Engineer: The target is D-arabinitol 2-dehydrogenase (ribulose-forming) from leotiomyceta, and the binder is a 65-residue miniprotein. These are the two starting sequences.

Target sequence: MERKSPGSIVMIGSMSGAVVNVPQPQAPYNAAKAAIRHLAASLAVEWAGANIRVNCISPGYMLTALTQKILDDNPELNKKWTSLIPQGKIGRPEDLMGAVAFLLSDASKYVTGADLRVDGGYTLT
Starting binder: LPIRTDRDLERVLARLFTRFGIDGEIILRLKPDRVTIFFPKAPDGKAYRVRIDLDTGEVVVERLN

Co-folded model of the target and the binder:
């Protein structure tokens, strides 16, 4: 078995670093999430000489303990959110894990500074 | 058990993200023999550092606050 690459870092951000969600005001949150995307890109360049890759994942809507409870109590909200997602369903945390494993592993050894959206297409429409 | 494949890692990560959530700026780092994960905002409001030993499958959880 070949050894793994010397280093890989994955930062998990949010789709809010690239899009402005409506209707709720969340400007400081969006600014912080945009900063993480740019930080990952900056470190990718600065640390390339040390053989450390740095990439970002931007999740869309995800079922967490909190969002599951909200959606269980409000089936109409569930329908509304799913209608805004081209793939037609809210993501689960495990939907991120393939992307995380890919960006950590040698399968992505020529990928650094990327921002990979995992949002079921939400941010495109 | 040793974590030998990306699929094995995905399963461990899925369990950890279910337990510790996906809130905040989570940072993962792969080194040759381990994965370290910083969860800045778990469901209990606390921050955690989790280390996965890839050779043994052992998971060590450290609360940071």
């Amino acid at each position: 078995m070949e050894r793994k690459s010397p280093g890989s870092i994955v930062m998990i951000g949010s789709m809010s670093g690239a899009v402005v969600n409506v209707p709720q005001p969340q400007a400081p949150y969006n600014a912080a999430k945009a900063a993480i995307r740019h930080l990952a890109a900056s470190l990718a360049v600065e640390w390339a000489g040390a053989n450390i890759r740095v990439n970002c994942i931007s999740p869309g809507y995800m079922l967490t303990a909190l969002t599951q409870k909200i959606l269980d109590d409000n089936p109409e909200l569930n329908k509304k959110w799913t209608s805004l997602i081209p793939q037609g369903k809210i993501g689960r945390p495990e939907d991120l894990m393939g992307a995380v494993a890919f960006l950590l592993s040698d399968a992505s050894k020529y990928v650094t500074g990327a921002d990979l959206r995992v949002d079921g297409g939400y941010t495109l429409t | 058990l040793p974590i030998r494949t990306d699929r094995d890692l995905e399963r461990v990560l899925a369990r950890l993200f279910t337990r510790f959530g996906i809130d905040g700026e989570i940072i993962l780092r792969l080194k040759p023999d381990r994965v370290t994960i910083f969860f800045p905002k778990a469901p209990d409001g606390k921050a955690y550092r989790v280390r996965i030993d890839l050779d043994t499958g052992e998971v060590v959880v450290e609360r940071l606050n």

How does the binder sit before anything is changed?

Analyst: It uses one helix, one strand and the loop between them. On the first helix, binder Glu10, Leu13 and Phe17 lie against target Met97, with Val100, Gly98 and Ile12 close by. Binder Ile22, in the loop, rests among target Met62, Thr64 and Pro93. The first strand then pairs with a target strand: the backbones of binder Ile26 and Leu28 hydrogen-bond to those of target Ile12 and Val10, and Leu30 does the same with Ser8. Leu28 also packs against target Val10, Ile12, Val100 and Leu104. Binder Glu25 forms a salt bridge with target Lys33.

Engineer: How far can the word "binding" be trusted here?

Analyst: Only as a forecast. No measured affinities support these labels; the structures and the outcomes are both computed.

Engineer: Start with the loop after the helix. What does Gly21→Asp do?

Analyst: Gly21→Asp leaves predicted binding about where it was, so the working design stays as it is. Gly21 has no steady contact with the target. Asp21 packs against target Thr64, and its side chain hydrogen-bonds to the backbone of Ala65, while neighboring Ile22 adds a contact with target Leu96. A plausible reason for the lack of gain is that a charged side chain gives up water to make such a bond, which offsets the benefit.

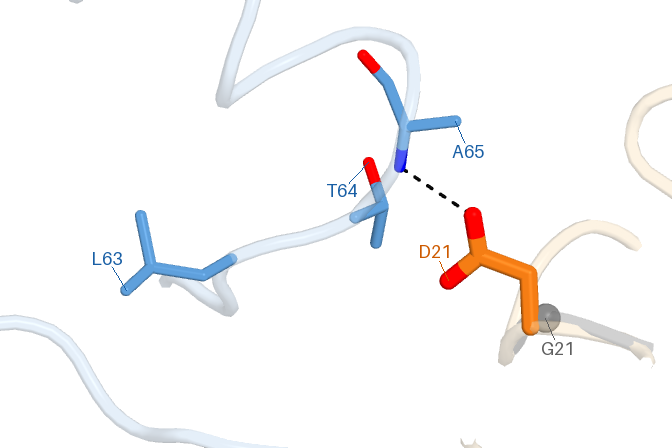
Close-up of Gly21→Asp, with the old side chain in gray, the new one in orange and target residues Leu63, Thr64 and Ala65 in blue. Each close-up shows one of several predicted models, with close polar atoms joined by dashes; some don't hold up in repeat predictions, and the text doesn't count them.

Engineer: Next, a double mutant: Phe17→Leu on the helix plus Pro32→Gln in the loop after the first strand.

Analyst: Phe17→Leu + Pro32→Gln is a poorer predicted binder, and neither substitution is kept. Phe17 packs against target Ile12 and Met97; Leu17 keeps Met97 but loses Ile12. Pro32 only grazes target Pro6, and Gln32 has no lasting contact. The smaller, non-aromatic leucine probably covers less of the nonpolar surface, though the pair can't be split to prove it.

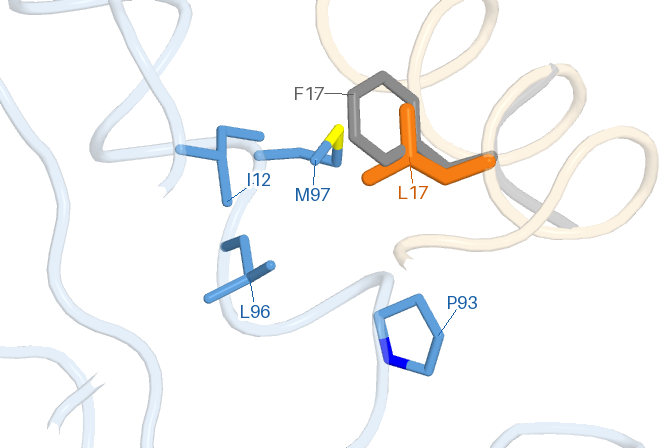
Close-up of Phe17→Leu, with target residues Ile12, Pro93, Leu96 and Met97.

Engineer: What about Pro43→Val, in a loop further along the chain?

Analyst: Pro43→Val is computed to be neutral, and the working design is unchanged. Neither Pro43 nor Val43 has a steady contact with the target. The one difference is elsewhere: binder Asp6, on the helix, gains a hydrogen bond to target Ser105. That single polar contact does not appear to shift the prediction.

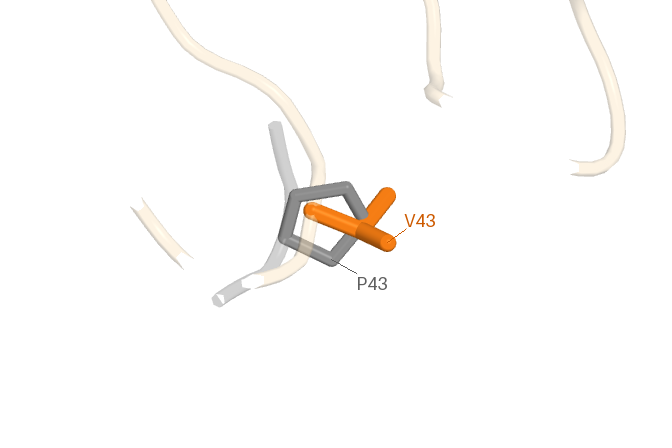
Close-up of Pro43→Val, where no target residue is close enough to be drawn.

Engineer: Now Pro43→Val again, this time joined by Lys31→Tyr in the loop after the first strand.

Analyst: Lys31→Tyr + Pro43→Val is expected to be a stronger binder than the working design, so both substitutions are carried forward. Pro43→Val alone is neutral on the same background, so the gain seems to depend on Lys31→Tyr. The contacts don't explain it: neither Lys31 nor Tyr31 holds a steady contact with the target, and the Asp6 bond to target Ser105 also appears with Pro43→Val alone.

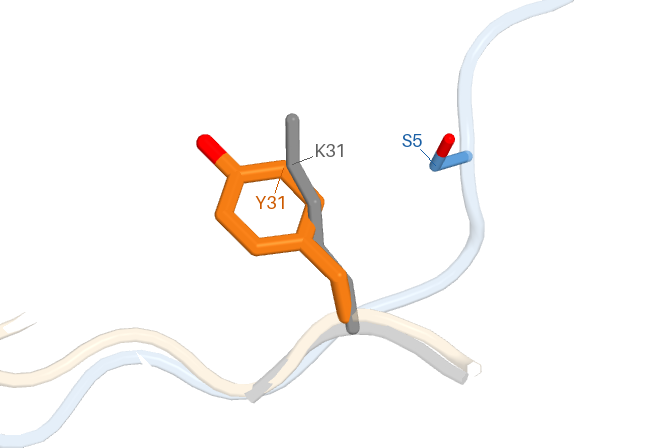
Close-up of Lys31→Tyr, with target residue Ser5.

Engineer: On that new background, try Phe17→Glu on the helix plus Ile26→Val on the first strand.

Analyst: For Phe17→Glu + Ile26→Val, predicted binding is far weaker, and the working design stands. In it, Phe17 packs against target Met97, while Ile26 packs against target Ile12 and pairs with it through the backbone. The mutant has no reliable modelled placement, so its new contacts can't be read. A negative charge is likely a poor substitute for an aromatic ring beside nonpolar Met97, but the share of each substitution is unknown.

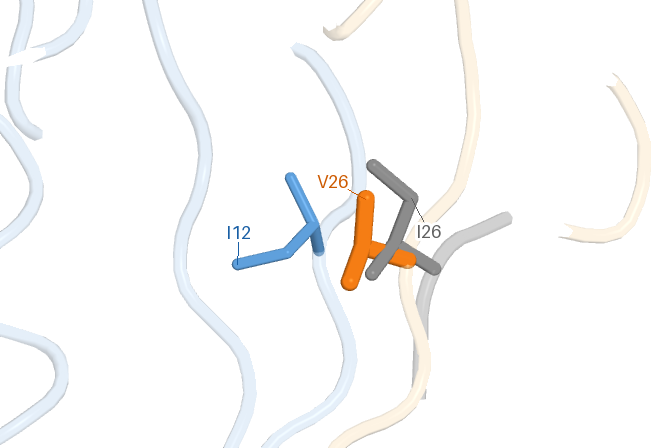
Close-up of Ile26→Val, with the variant laid onto the earlier design's pose beside target residue Ile12.

Engineer: Consider two larger aromatics: Gly24→Trp just before the strand, and Leu28→Phe within it.

Analyst: The modelled interaction gets weaker with Gly24→Trp + Leu28→Phe, and neither is adopted. Gly24's backbone hydrogen bond to target Lys33 gives way to Trp24 packing on Ile12, Leu96 and Val100. Leu28 loses its contacts with target Val10, Ile12, Val100 and Leu104, and Phe28 packs on Ile9 instead. The strand also slips: binder Glu25 and Ile27 now pair with target Ile12 and Val10, and Glu25's salt bridge with Lys33 is gone. Lost charge pairing may contribute, but with so much moving at once, no single cause stands out.

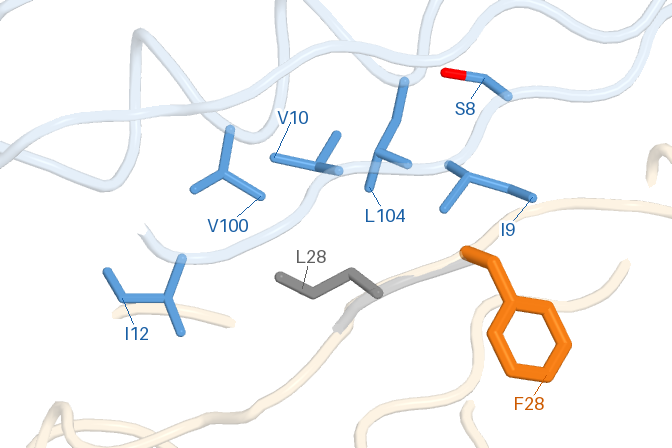
Close-up of Leu28→Phe, with target residues Ser8, Ile9, Val10, Ile12, Val100 and Leu104.

Engineer: And a subtler pair, Glu10→Asn on the helix plus Leu28→Ile on the strand?

Analyst: Glu10→Asn + Leu28→Ile is a much poorer predicted binder, so both are dropped. Glu10 packs on target Met97, Gly98 and Ala101; Asn10 keeps only Met97. Ile28 retains the backbone pairing with target Val10 and most of Leu28's packing, but loses side-chain contact with Val10. Asp6 also loses its bond to target Ser105. Asparagine's shorter side chain probably reaches less of the target helix, yet these changes look small for so large a drop.

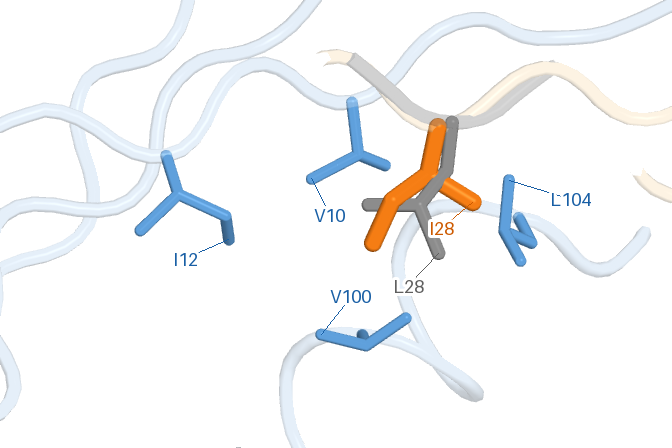
Close-up of Leu28→Ile, with target residues Val10, Ile12, Val100 and Leu104.

Engineer: Then Asp6→Trp near the start of the helix, together with Gly24→Glu.

Analyst: Asp6→Trp + Gly24→Glu is computed to be strongly unfavorable; the working design keeps Asp6 and Gly24. Asp6 hydrogen-bonds to target Ser105, whereas Trp6 packs on Ala101, Leu104 and Ser105. Gly24's backbone bond to target Lys33 disappears, leaving Glu24 only lightly touching Ile12 and Lys33. Meanwhile binder Glu10, Leu13 and Leu28 lose contacts with target Gly98, Val100 and Leu104 respectively. The bulk of tryptophan may disturb that neighboring packing, though Gly24→Glu could share the blame.

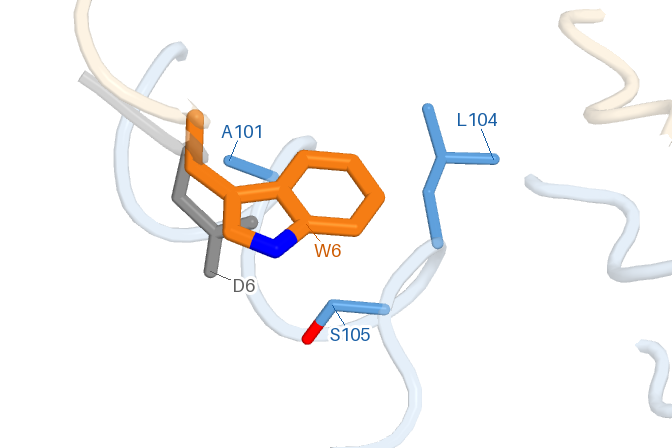
Close-up of Asp6→Trp, with target residues Ala101, Leu104 and Ser105.

Engineer: Phe17→Leu comes back here, now with Gly24→Ser.

Analyst: Predicted binding is far weaker for Phe17→Leu + Gly24→Ser, and neither is retained. Leu17 still packs on target Met97, as Phe17 does. Ser24 loses the backbone bond to target Lys33 and lightly touches Ile12 and Ser14. Asp23 gains backbone bonds to target Ser14 and Ser16, but Glu25 loses its salt bridge with Lys33 and Asp6 its bond to Ser105. The new polar contacts probably don't repay the lost ones; the two substitutions remain entangled.

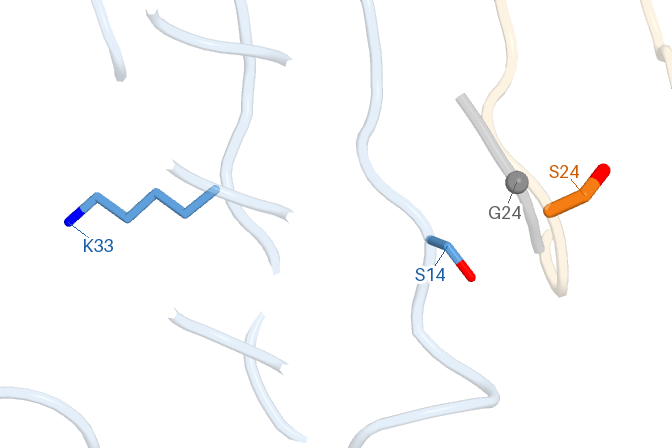
Close-up of Gly24→Ser, with target residues Ser14 and Lys33.

Engineer: Phe17→Val on the helix plus Leu30→Phe at the end of the strand?

Analyst: Phe17→Val + Leu30→Phe is expected to be a far weaker binder, leaving the working design in place. There, Phe17 packs on target Met97, and Leu30 packs on Leu104 while pairing with Ser8 through the backbone. The mutant has no dependable modelled pose, so replacement contacts can't be described. Valine offers less nonpolar surface than phenylalanine, which may matter, but Leu30→Phe can't be cleared.

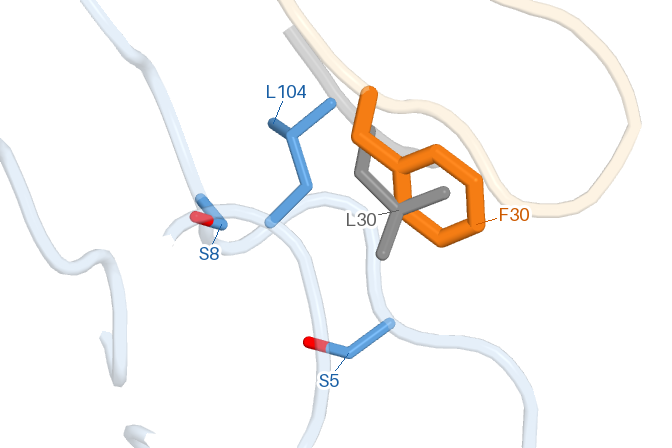
Close-up of Leu30→Phe, with target residues Ser5, Ser8 and Leu104.

Engineer: One more aliphatic at that helix position: Phe17→Ile, with Gly24→Ala.

Analyst: Phe17→Ile + Gly24→Ala is also a poorer predicted binder, and the working design does not change. Ile17 still packs on target Met97. Ala24 loses the backbone bond to target Lys33 and barely meets Ile12. The strand pairing shifts, with Glu25 and Ile27 bonding to target Ile12 and Val10 in place of Ile26's bond to Ile12. Isoleucine lacks phenylalanine's broad aromatic face, a likely but unproven part of the loss.

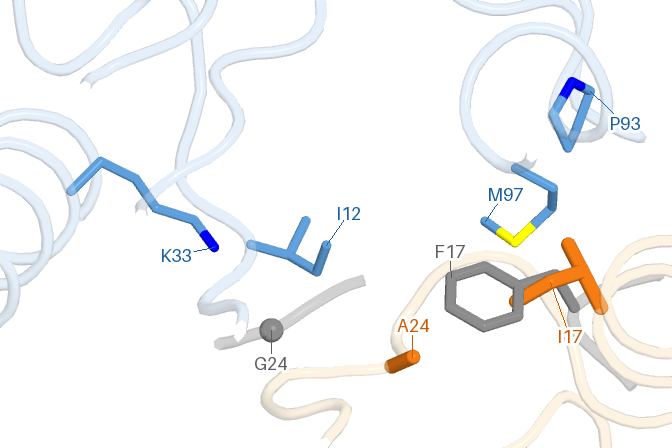
Close-up of Phe17→Ile and Gly24→Ala, with target residues Ile12, Lys33, Pro93 and Met97.

Engineer: What happens when the strand's charged residue is trimmed, Glu25→Ala on its own?

Analyst: Glu25→Ala is a better predicted binder and joins the working design. Glu25 has a salt bridge with target Lys33 and packs on Ile36. The pose moves, and Ala25 instead packs on target Ile12 and pairs with it through the backbone, a role Ile26 gives up. Ile26 now packs on Met11. Asp23 picks up a salt bridge with Lys33 and a hydrogen bond to Tyr29, so the charge pairing is replaced rather than lost. Small, nonpolar alanine probably suits a place against Ile12 better than a charged glutamate would.

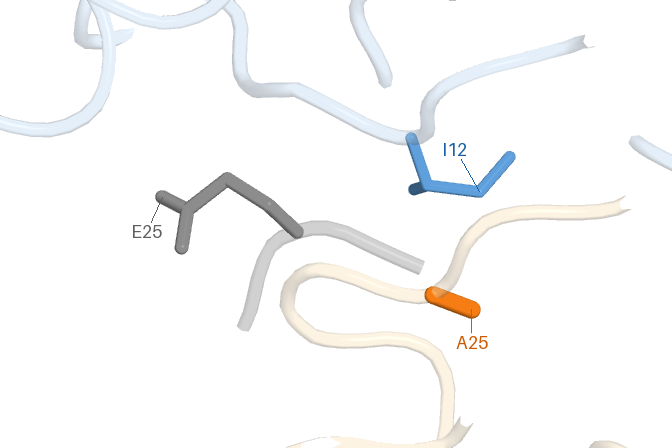
Close-up of Glu25→Ala, with the old binder laid onto the new pose beside target residue Ile12.

Engineer: With the strand in its new position, how about Asp6→Met plus Asp55→His, the latter in a distant loop?

Analyst: The predictions barely separate Asp6→Met + Asp55→His from the working design, which therefore stays. Asp6 no longer bonds to target Ser105 in this pose; it packs on Ala101. Met6 does too, and adds Phe102. Residue 55 has no steady target contact either way. The extra nonpolar contact seems too minor to register.

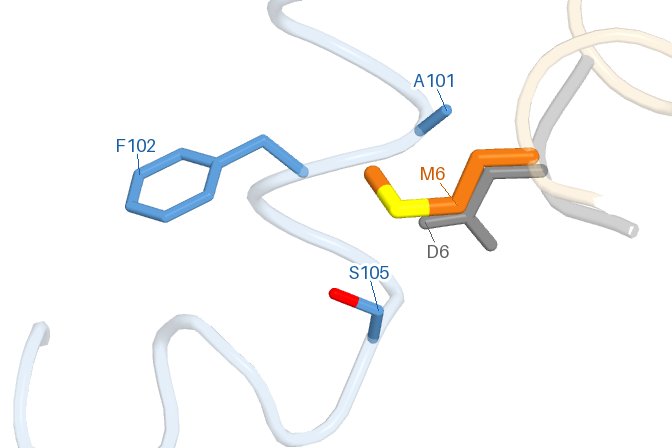
Close-up of Asp6→Met, with target residues Ala101, Phe102 and Ser105.

Engineer: Ile27→Met on the strand, plus Asp55→Ala?

Analyst: Ile27→Met + Asp55→Ala is computed to be unfavorable, so Ile27 and Asp55 remain. Ile27 pairs with target Val10 through the backbone and packs on Val10, Ile12, Val100 and Leu104. Met27 packs on Ile9 and Met11 instead. The strand returns to its older pairing, with Ile26 bonded to target Ile12, and Asp23 loses both Tyr29 and Lys33. Losing isoleucine's nonpolar contacts is the likeliest cause, since residue 55 touches nothing steadily.

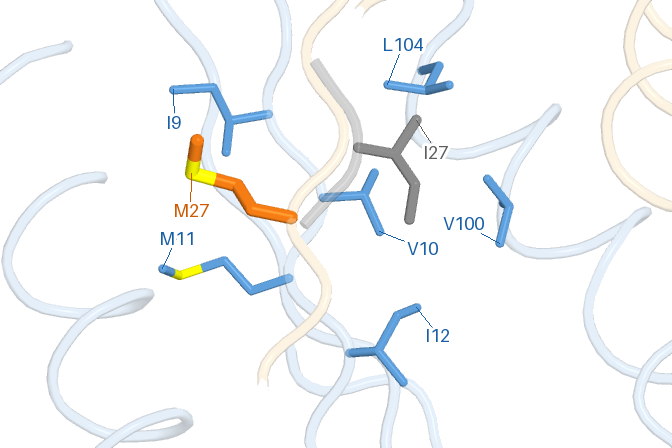
Close-up of Ile27→Met, with target residues Ile9, Val10, Met11, Ile12, Val100 and Leu104.

Engineer: Now Thr18→Ile on the helix, with Gly24→Glu brought back.

Analyst: The modelled interaction gets stronger with Thr18→Ile + Gly24→Glu, and both are carried forward. Thr18 merely brushes target Pro93, while Ile18 packs firmly on it. Residue 24 stays at the margin, lightly touching target Lys33, and Asp23 gains a backbone hydrogen bond to Lys33. Nonpolar isoleucine likely suits Pro93 better than threonine, but the gain belongs to the pair.

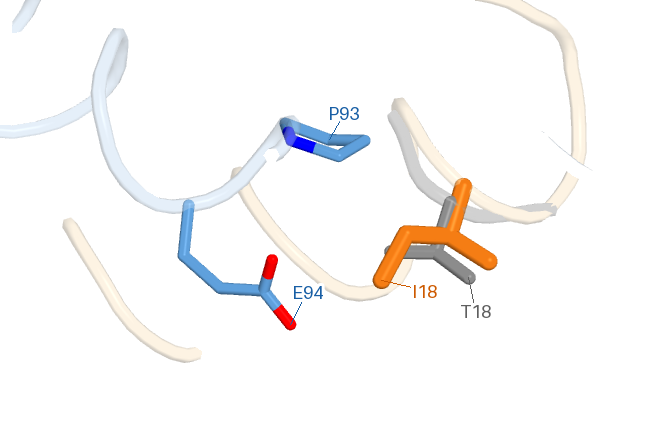
Close-up of Thr18→Ile, with target residues Pro93 and Glu94.

Engineer: And two aromatics side by side on the strand, Ile26→Trp plus Ile27→Tyr?

Analyst: Ile26→Trp + Ile27→Tyr is a far poorer predicted binder, and the working design holds. Ile26 packs on target Met11; Trp26 packs on Ile36 and takes over the backbone pairing with Ile12 from Ala25. Ile27 loses Val10, Ile12, Val100 and Leu104, and Tyr27 meets Ile9 and Met11. Asp23 also loses Tyr29. The larger aromatics probably don't fit the contacts that the isoleucines make, though their effects can't be separated.

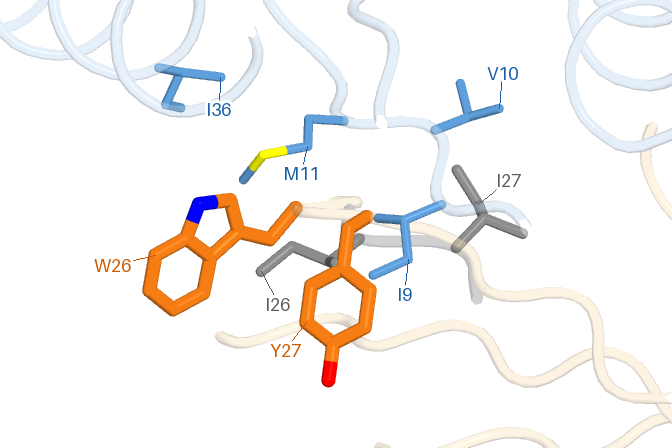
Close-up of Ile27→Tyr and Ile26→Trp, with the old binder laid onto the new pose and target residues Ile9, Val10, Met11 and Ile36.

Engineer: So which design comes out on top, and how does it compare with the start?

Analyst: The best is the working design carrying Thr18→Ile, Gly24→Glu, Glu25→Ala, Lys31→Tyr and Pro43→Val. It is predicted to bind far more strongly than the starting design.

Final binder: LPIRTDRDLERVLARLFIRFGIDEAIILRLYPDRVTIFFPKAVDGKAYRVRIDLDTGEVVVERLN

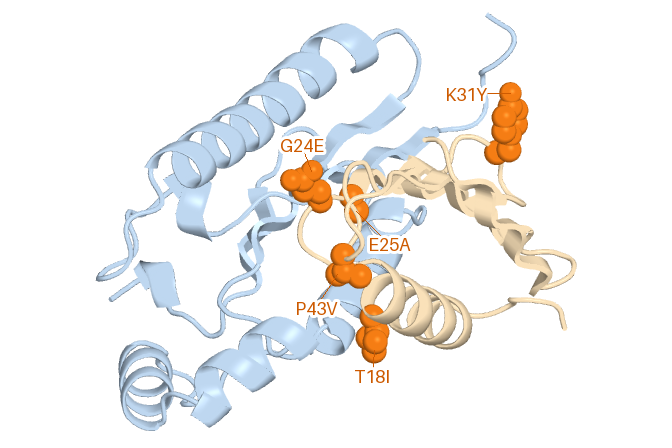
The whole final complex, with the target in pale blue, the binder in pale orange and the side chains that differ from the start as orange spheres.

Engineer: What, then, does this target want from a binder?

Analyst: The predictions favor a mostly nonpolar helix and strand, with polar contacts at the edge. On the helix, Leu13 and Phe17 cover target Met97. Keep the aromatic at 17: Leu, Ile, Val and Glu all appear in weaker predicted mutants, though always with a second substitution. Glu10 packs on Met97 and Gly98, and shortening it to Asn is suspect. A nonpolar residue at 18 suits Pro93, and Ile22 fills the neighboring patch of Met62, Thr64, Pro93 and Leu96.

On the strand, favor small Ala at 25 against Ile12, and Ile at 27 for Val10, Ile12, Val100 and Leu104. Avoid Met or Tyr at 27, and be wary of Trp at 26. Asp23 is worth keeping for Tyr29 and Lys33. Position 6 tolerates Asp or Met, while Trp there is doubtful. Position 24 depends on context: Glu appears in both a much weaker mutant and a stronger one, in different poses. Tyr31 appears helpful for reasons the contacts don't show. Above all, judge a strand substitution by the pairing it leaves behind, because one change can shift every contact along it.